An antibody Fv against the TRAM domain of a Burkholderia lata tRNA-modifying enzyme

The starting design was an antibody Fv that sat over a short helical stretch and neighboring loops in the TRAM domain of tRNA-2-methylthio-N(6)-dimethylallyladenosine synthase from Burkholderia lata. All structures and binding changes described here are computational predictions, not observations.

Target sequence: QSMVGKVERILVEGPSRKDPNELAGRTENNRVVNFPAPLASHPRLIGQMIDVKINHAYPHSLRGELVL

Starting design: VH: EVQLVQSGAEVKKPGESLKISCKGSGYTFTSYFIAWVRQMPGKGLEWMGMINPKDDDTRYSPSFQGQVTISADKSITTAYLQWSSLKASDTAMYYCARLTPFDLDALSYWGQGTLVTVSS VL: DIVMTQTPLSSPVTLGQPASISCRSSQSLLFSKGLNVLSWLQQRPGQPPRLLIYKASNRFSGVPDRFSGSGAGTDFTLKISRVEAEDVGVYYCMQALEAPVTFGGGTKVEIK

The predicted pose of the binder on its target:
């Protein structure tokens, strides 16, 4: 079940645990997605549903990038 | 109009506590980091830290970690900077500023400053 | 932490002549293609700082077109094409790509 290359809608929850310059959110099936976002945009994005393109899958998390 | 209005000048003695304020208006307070910036007399700008009022995520410069407390009360759209025990070396101008996203990614709106003087 | 280095420290300028201020960052300020998270601030005597340039080259609202920014990555320049008396003050570069937010040491522009 590869999610890499797909656009997923996530609920942004807050800063990433290991890199506070990134954000983390969750898919509907509760998978964690870490993604870079401009620092200034963090407050507005937290609590929002946004689209990210998944570009890496790890055992316990996903990595993505913002879709404009 | 976006405005950041700071509390008035303070004259204090070493060892006293102090809490200064920055009230934001004309925008959605919880959508932006509010930063605090120190400027010692005749010196440059120093970022002290910032707070996301939505969730109280607070970031400190390593130089100020443990030296001050940054907080916010989103019900009155106000950010705070506070000291538990002032030192003479805390004499400076203190600014609040809003970190504005999207087209800017910059400290785009600044308060008027609060002069804090700490002397025996 | 991203260290921001400005030169010169002082720029005495004859009225009507250009001024140029350099800022170098210890790390690239590029967030994405074409997006450098670098700003320039002006602080006139006795006033709070104000934003002049954001994203390396974009003038903020109300900033005269004699101010221009350029550069990318780690090397940035602020230019004032014709210095006016109201341009006296200290100019700072600033990065907000990542926390801690950091400033350059400042460049004092003054009329000689």
């Amino acid at each position: 079940q590869s999610m890499v290359g797909k656009v997923e809608r996530i609920l942004v929850e807050g800063p990433s645990r290991k890199d506070p310059n990134e954000l983390a959110g969750r898919t509907e099936n509760n998978r964690v997605v870490n993604f870079p976002a401009p620092l200034a945009s963090h407050p507005r994005l937290i609590g929002q549903m946004i689209d990210v393109k998944i570009n890496h899958a790890y055992p316990h998390s996903l990595r993505g990038e913002l879709v404009l | 109009e976006v405005q950041l209005v700071q509390s008035g000048a303070e004259v204090k003695k070493p060892g006293e506590s102090l809490k200064i304020s920055c009230k934001g208006s004309g925008y959605t307070f919880t959508s932006y980091f509010i930063a605090w910036v120190r400027q010692m007399p005749g010196k440059g700008l120093e970022w002290m830290g910032m707070i996301n009022p939505k969730d109280d995520d607070t970031r400190y410069s390593p130089s100020f970690q443990g030296q001050v407390t940054i907080s916010a009360d989103k019900s009155i759209t106000t950010a705070y900077l506070q000291w538990s025990s002032l030192k003479a070396s805390d004499t400076a101008m203190y600014y609040c500023a809003r970190l504005t996203p999207f087209d800017l990614d910059a400290l785009s709106y600044w308060g008027q400053g609060t002069l804090v003087t700490v002397s025996s | 932490d991203i260290v921001m280095t400005q030169t010169p420290l002082s720029s005495p300028v004859t009225l009507g002549q250009p001024a140029s201020i350099s800022c170098r960052s210890s790390q690239s300020l590029l967030f994405s293609k074409g997006l450098n998270v670098l700003s320039w601030l002006q602080q006139r005597p006795g006033q709070p700082p104000r934003l002049l340039i954001y994203k390396a080259s974009n003038r903020f609202s109300g900033v005269p077109d004699r101010f221009s920014g350029s550069g990318a990555g780690t090397d940035f320049t602020l230019k004032i094409s014709r210095v006016e008396a109201e341009d006296v003050g200290v100019y700072y570069c600033m990065q907000a790509l990542e926390a801690p937010v950091t400033f350059g040491g400042g460049t004092k522009v003054e009329i000689k």

Binder residues are marked HC (heavy chain) or LC (light chain), and unmarked residues belong to the target. Numbering is sequential along each chain rather than by an antibody scheme.

The heavy chain covered the helix. HC M50, HC L99 and HC P101 lay along L39 to S41, HC F33 and HC N52 met P43, and HC Y32 and HC F102 engaged R44. HC K54 and HC R59 formed hydrogen bonds to the target backbone. On the light chain side, LC F31 rested on P36 to P38, while LC E98 and LC A99 contacted N21. Each variant was compared with the parent sequence, meaning the best design up to that point.

The first change, LC E98N, replaced a glutamate lying against N21 with a shorter, neutral amide. The variant scored level with the parent sequence and was not kept. Asparagine still reached N21, suggesting that this contact did not need a negative charge.

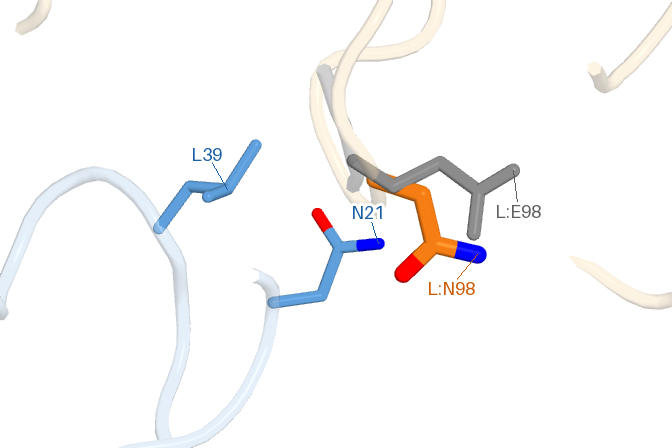
LC E98N near target N21 and L39, with the old side chain gray, the new one orange and target residues blue. These views use one predicted model apiece and draw its polar contacts as dashes; some don't hold up in repeat predictions, and the text doesn't count them.

LC F31Y added a hydroxyl to the ring covering P36, A37 and P38. It underperformed in silico. Tyrosine stayed against A37 and P38 but exchanged packing on P36 for a hydrogen bond to its backbone. That bond may not have repaid the cost of stripping water from the hydroxyl.

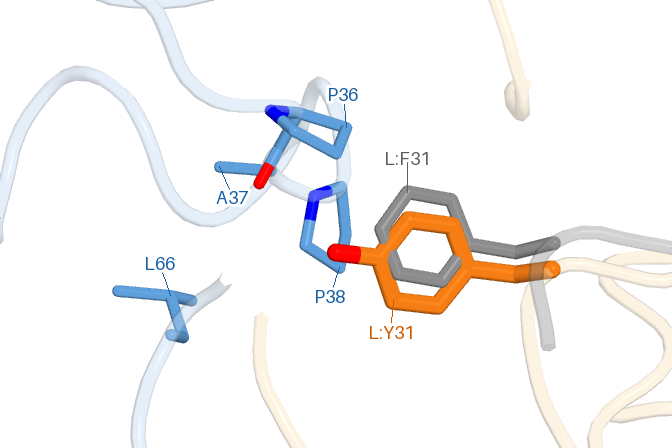
LC F31Y beside target P36, A37, P38 and L66.

HC S31L + HC F33I + LC A96L + LC A99L introduced branched aliphatic residues together. Previously, HC S31 grazed P43 and R44, HC F33 pressed on P43, LC A96 brushed L39, and the LC A99 backbone bonded to N21. The variant scored far below the parent sequence. It could not be placed reliably on the target, and no single change could be blamed.

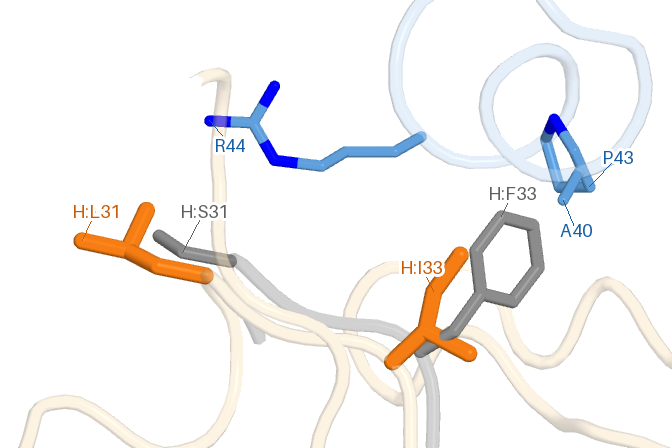
HC F33I and HC S31L near target A40, P43 and R44, with the old binder laid onto the new pose.

HC D57E lengthened an acidic residue in CDR-H2 that only just reached P15. The change was predicted to boost binding and entered the parent sequence. Glutamate settled against P15, and since the charge was unaltered, the likely benefit was the extra methylene's reach toward the proline ring.

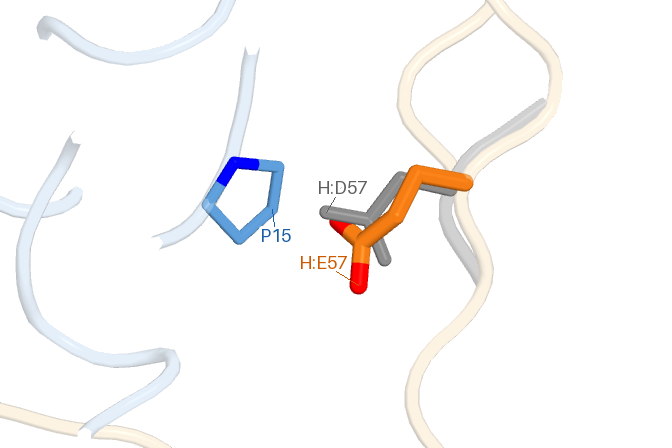
HC D57E beside target P15.

HC F33I, now alone, replaced a ring that in the new parent sequence touched L39, H42 and P43. It was computed to be strongly unfavorable. Isoleucine retained L39 and P43 but lost H42, and contacts gained elsewhere did not compensate. A flat ring probably spanned this face of the helix better than a branched side chain.

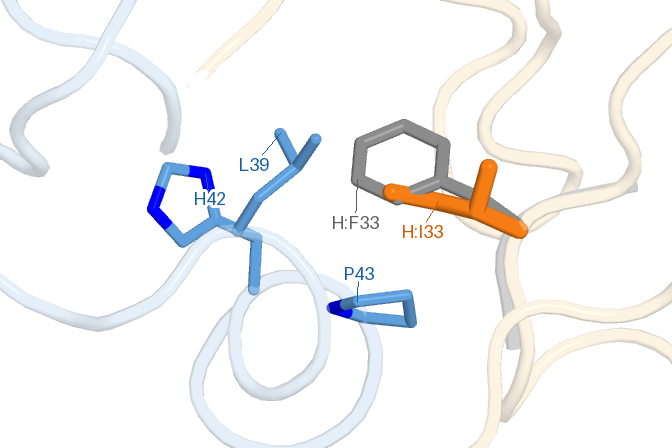
HC F33I against target L39, H42 and P43.

HC K54S shortened a lysine that lay on I46 and donated hydrogen bonds to the P43 and I46 backbones. Predicted binding was essentially unchanged, and lysine was retained. Serine made no lasting contact, while HC D105 gained packing on A40. The lysine's bonds may have been worth little, as is common for flexible groups competing with water.

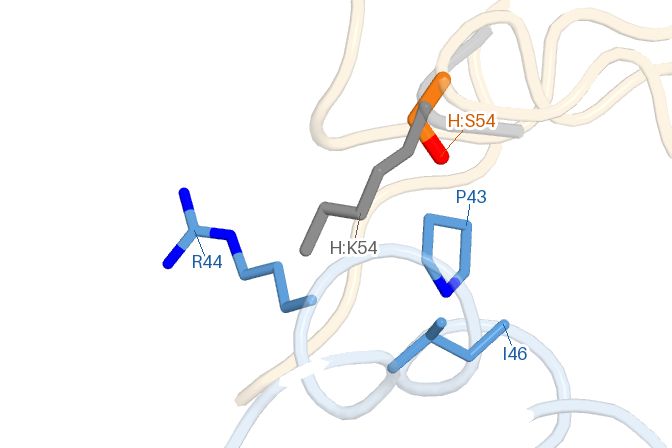
HC K54S near target P43, R44 and I46.

HC S31Y put an aromatic ring where serine had skimmed P43 and R44. The variant tied with the parent sequence by the score and was set aside. Tyrosine lay against R44, but the hydrogen bond from HC Y32 to that arginine disappeared, so gain and loss may have canceled.

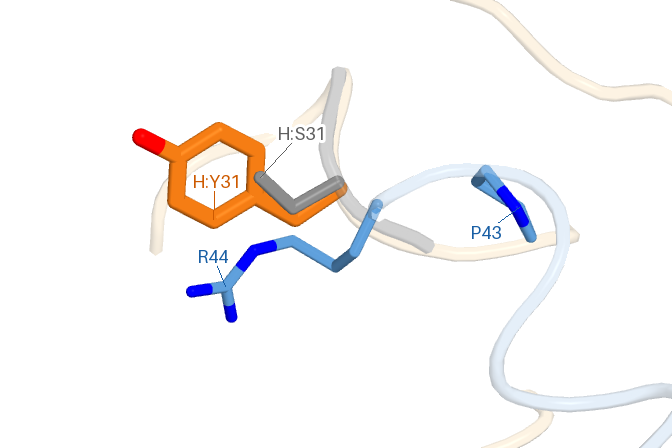
HC S31Y beside target P43 and R44.

HC S31I + HC Y32Q + HC F102E + HC D105V altered two loops. HC Y32 had bonded to R44, while the others made glancing contacts: HC S31 with P43 and R44, HC F102 with S41, and HC D105 with P38 and A40. The combination was about neutral in silico and was not adopted. The pose shifted, leaving none of the new residues firmly engaged. HC D103 formed a salt bridge with R44, perhaps offsetting contacts lost at L39 and P43.

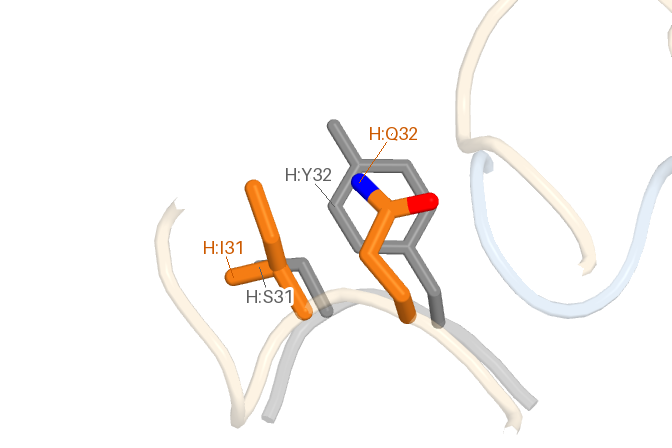
HC Y32Q and HC S31I, with the old binder laid onto the new pose and no target residue close enough to draw.

LC F31Y was tried again, now in the background carrying HC E57, where phenylalanine still covered P36 to P38. It was again inferior by the score. Tyrosine held only A37 and P38, and HC Y32 lost its bond to R44. Packing on P36 had vanished in both attempts, suggesting that this nonpolar patch preferred the unsubstituted ring.

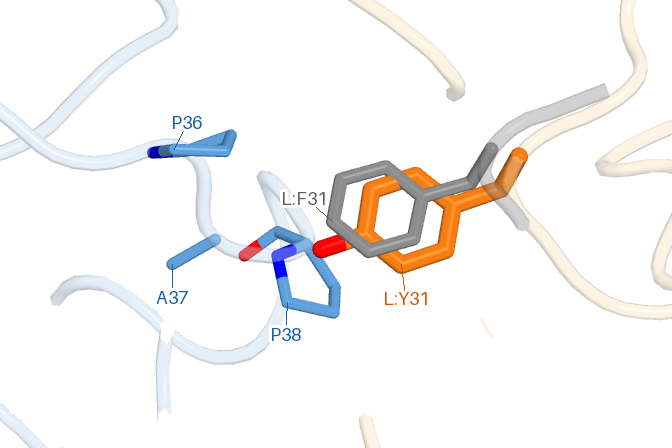
LC F31Y against target P36, A37 and P38.

HC F33W enlarged the ring that met L39, H42 and P43. The variant underperformed by a wide margin in silico, and no dependable binding arrangement emerged. Together with the isoleucine result, this suggested a site with strict shape requirements, probably too tight for an indole.

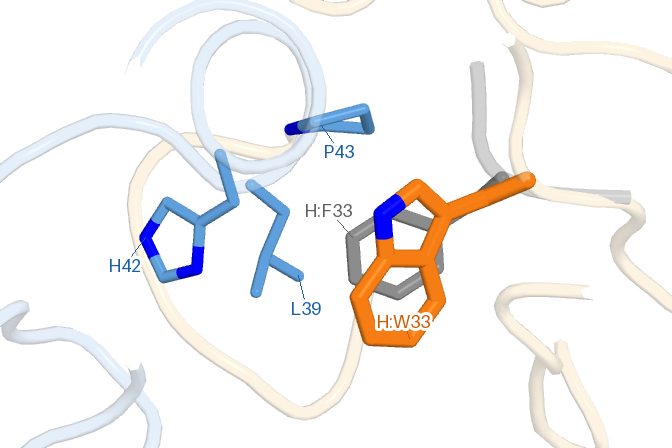
HC F33W near target L39, H42 and P43.

HC S31D placed a carboxylate where serine had lightly touched P43 and R44. It scored above the parent sequence and was carried forward. Aspartate packed against R44 and formed a salt bridge with it, while the HC Y32 hydrogen bond survived. Adding a contact to the arginine without sacrificing another plausibly explained the gain.

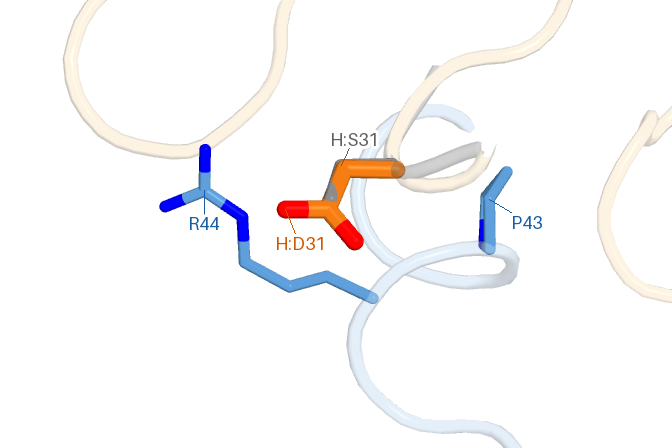
HC S31D beside target P43 and R44.

LC E98R reversed the charge of the residue resting on N21. Computed binding hardly moved, so the parent sequence stood. Arginine kept the N21 contact and paired with D19, while HC K54 lost its packing on I46. By itself, the new salt bridge brought no evident net benefit.

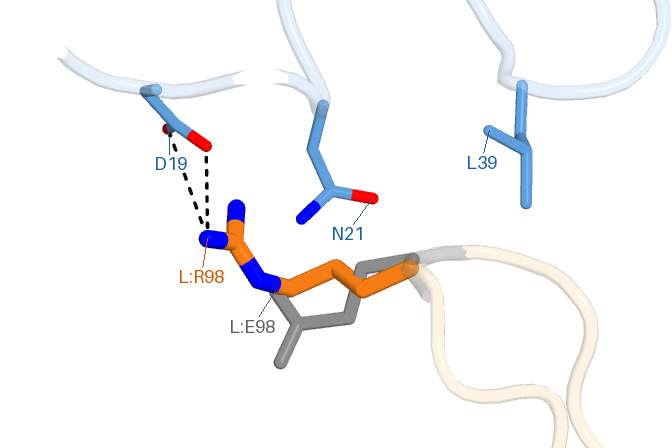
LC E98R near target D19, N21 and L39.

HC D105N neutralized a CDR-H3 aspartate on the fringe of P38, A40 and S41. It scored about the same as the parent sequence and was not retained. Asparagine was just as loosely engaged. Elsewhere, the HC D31 salt bridge and HC Y32 hydrogen bond to R44 were lost, and the contacts did not explain why this cost so little.

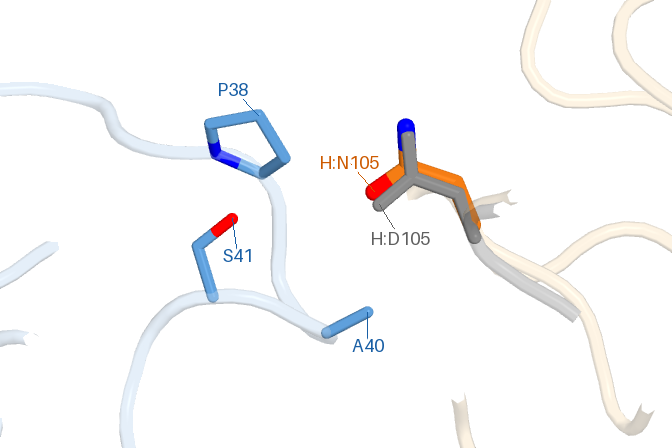
HC D105N near target P38, A40 and S41.

HC M50V exchanged the long, flexible side chain touching L39 for a short, branched one. This was predicted to diminish binding sharply. Valine made no sustained target contact, and the polar links from the HC D31 side chain and HC Y32 to R44 disappeared, as did HC E57 packing on P15. Methionine's reach to L39 probably helped seat the wider interface.

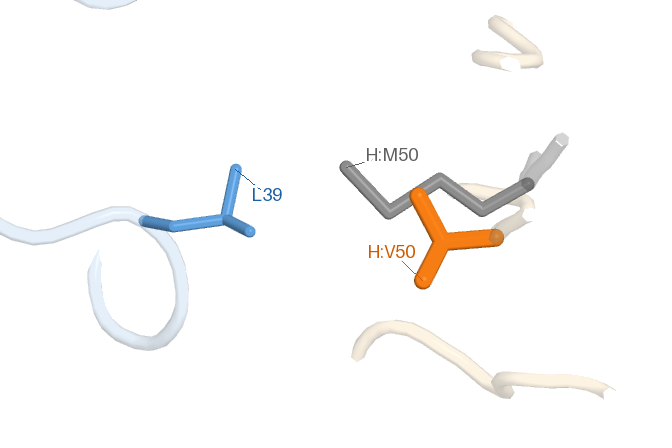
HC M50V near target L39.

HC K54D put an acid in place of the lysine bonded to the P43 and I46 backbones. The variant was far inferior by the score. Aspartate found no stable partner, and HC E57 came off P15. Because serine had been tolerated, the missing lysine bonds were an insufficient explanation. More likely, negative charge was unwelcome near the target's carbonyls and the acidic residues already in CDR-H2.

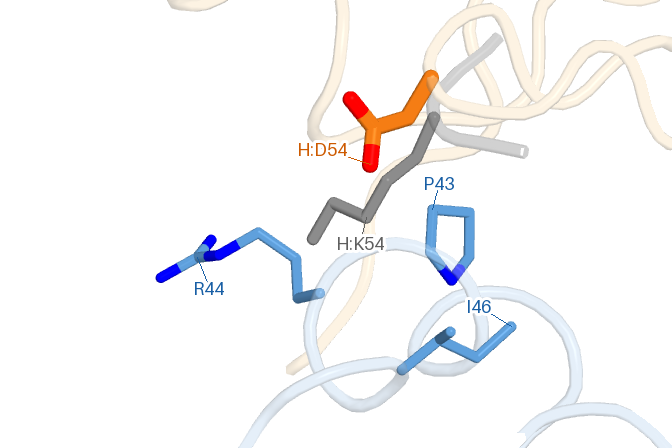
HC K54D near target P43, R44 and I46.

HC D31L substituted a nonpolar residue for the aspartate that packed and paired with R44. It was computed to be roughly neutral, and aspartate stayed. Leucine still lay against R44, the HC Y32 bond was lost, and HC D105 gained contact with A40. The salt bridge thus appeared replaceable, perhaps by nonpolar packing and small adjustments nearby.

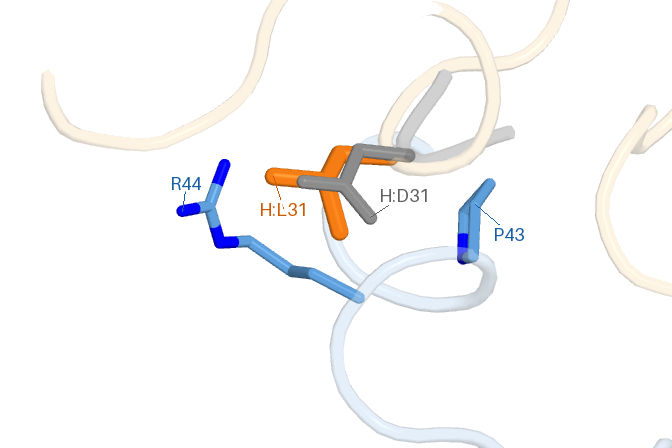
HC D31L beside target P43 and R44.

HC N52S trimmed an asparagine that abutted P43. The variant scored below the parent sequence. Serine still touched P43, but HC D31 and HC Y32 lost their polar bonds to R44, and HC K54 no longer packed on I46. Asparagine may have supported the local loop shape, although the same losses had been harmless with HC D105N, leaving the cause uncertain.

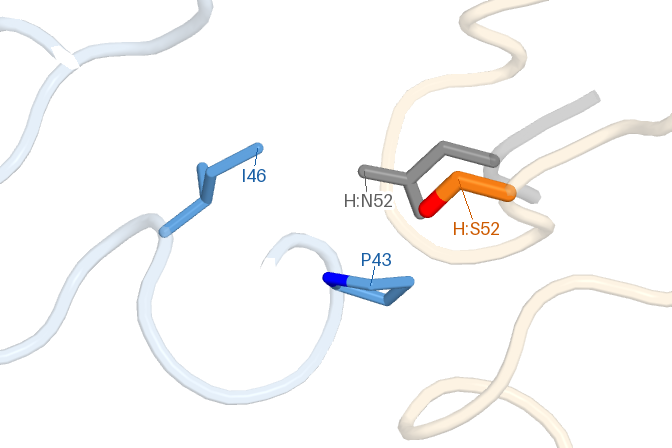
HC N52S near target P43 and I46.

HC F102D + HC D105N + HC L107F + LC E98R changed both CDR3 loops. In the parent sequence, HC F102 leaned on R44, HC D105 skirted P38, A40 and S41, HC L107 had no persistent target contact, and LC E98 touched N21. The variant outperformed the parent sequence in silico and replaced it. HC D102 formed a salt bridge with R44, HC N105 packed against A40, and LC R98 paired with D19 while keeping N21. HC F107 remained off the target. Since HC D105N and LC E98R had each been neutral alone, the new pairing with R44 was a plausible contributor, but an indirect effect of HC L107F or cooperation among the changes could not be excluded.

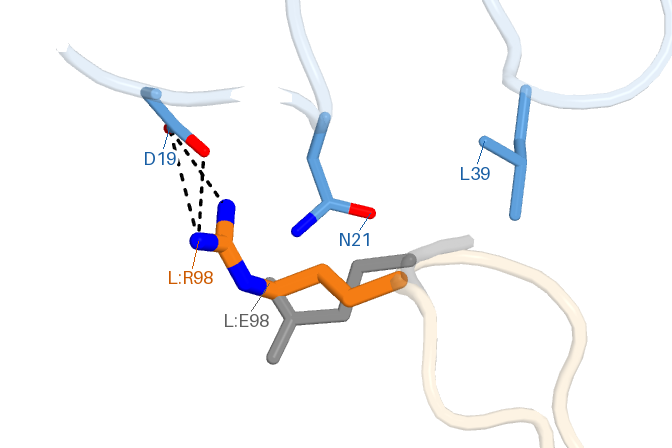
LC E98R, one of the combined changes, near target D19, N21 and L39.

HC F33G + HC E57V + HC D102A + LC F31Y altered, respectively, the ring on L39, H42 and P43, the contact with P15, a salt bridge to R44, and the ring on P36 to P38. The set was computed to be highly unfavorable and gave no trustworthy pose. Removing the HC F33 ring was a likely cause given its earlier sensitivity, though LC F31Y had also scored poorly and the effects were not separated.

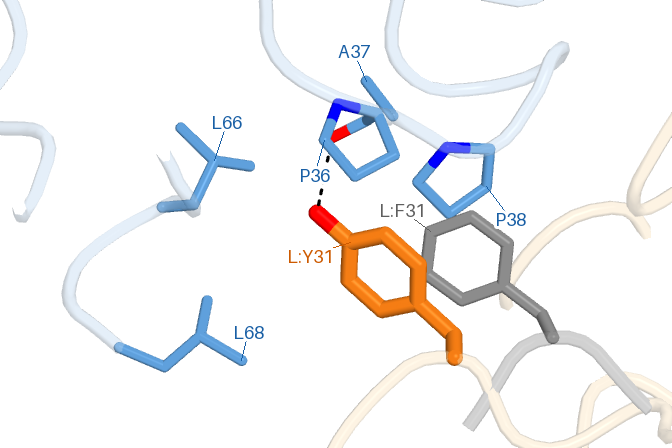
LC F31Y, one of the combined changes, near target P36, A37, P38, L66 and L68.

The best design overall carried HC S31D + HC D57E + HC F102D + HC D105N + HC L107F + LC E98R. It scored far above the starting design, and its interface was predicted with confidence.

Final design: VH: EVQLVQSGAEVKKPGESLKISCKGSGYTFTDYFIAWVRQMPGKGLEWMGMINPKDDETRYSPSFQGQVTISADKSITTAYLQWSSLKASDTAMYYCARLTPDDLNAFSYWGQGTLVTVSS VL: DIVMTQTPLSSPVTLGQPASISCRSSQSLLFSKGLNVLSWLQQRPGQPPRLLIYKASNRFSGVPDRFSGSGAGTDFTLKISRVEAEDVGVYYCMQALRAPVTFGGGTKVEIK

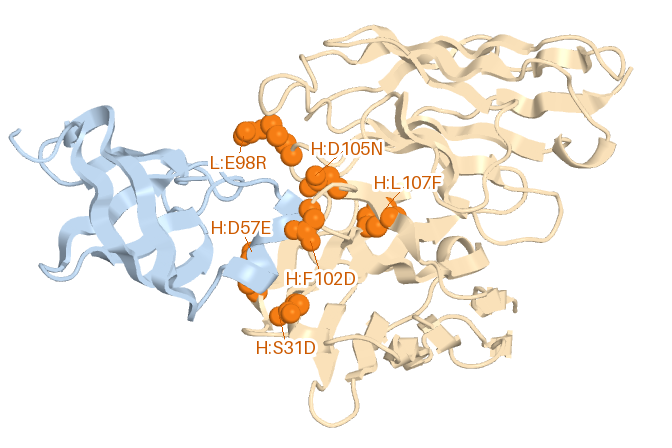
The whole final complex, with the target pale blue, the binder pale orange and side chains that differ from the start shown as orange spheres.

The predictions favored a closely fitted nonpolar center: phenylalanine at HC 33 across L39, H42 and P43, methionine at HC 50 reaching L39, and phenylalanine at LC 31 over P36 to P38. Beside P43, asparagine at HC 52 was preferred to serine. Around that center, they favored glutamate at HC 57, long enough to meet P15, and side chains that engaged R44. Aspartates at HC 31 and HC 102 filled that role in the best design, although leucine served about as well at HC 31, and HC D102 was favored only as part of a group that included HC N105 on A40 and LC R98 opposite D19.

The predictions argued against reshaping or enlarging the HC F33 ring, shortening HC M50 or HC N52, adding a hydroxyl to LC F31, and placing an acid at HC 54. An extra hydrogen bond or salt bridge did not reliably improve computed binding. The gains came when the nonpolar center was preserved and contacts were added around its edge.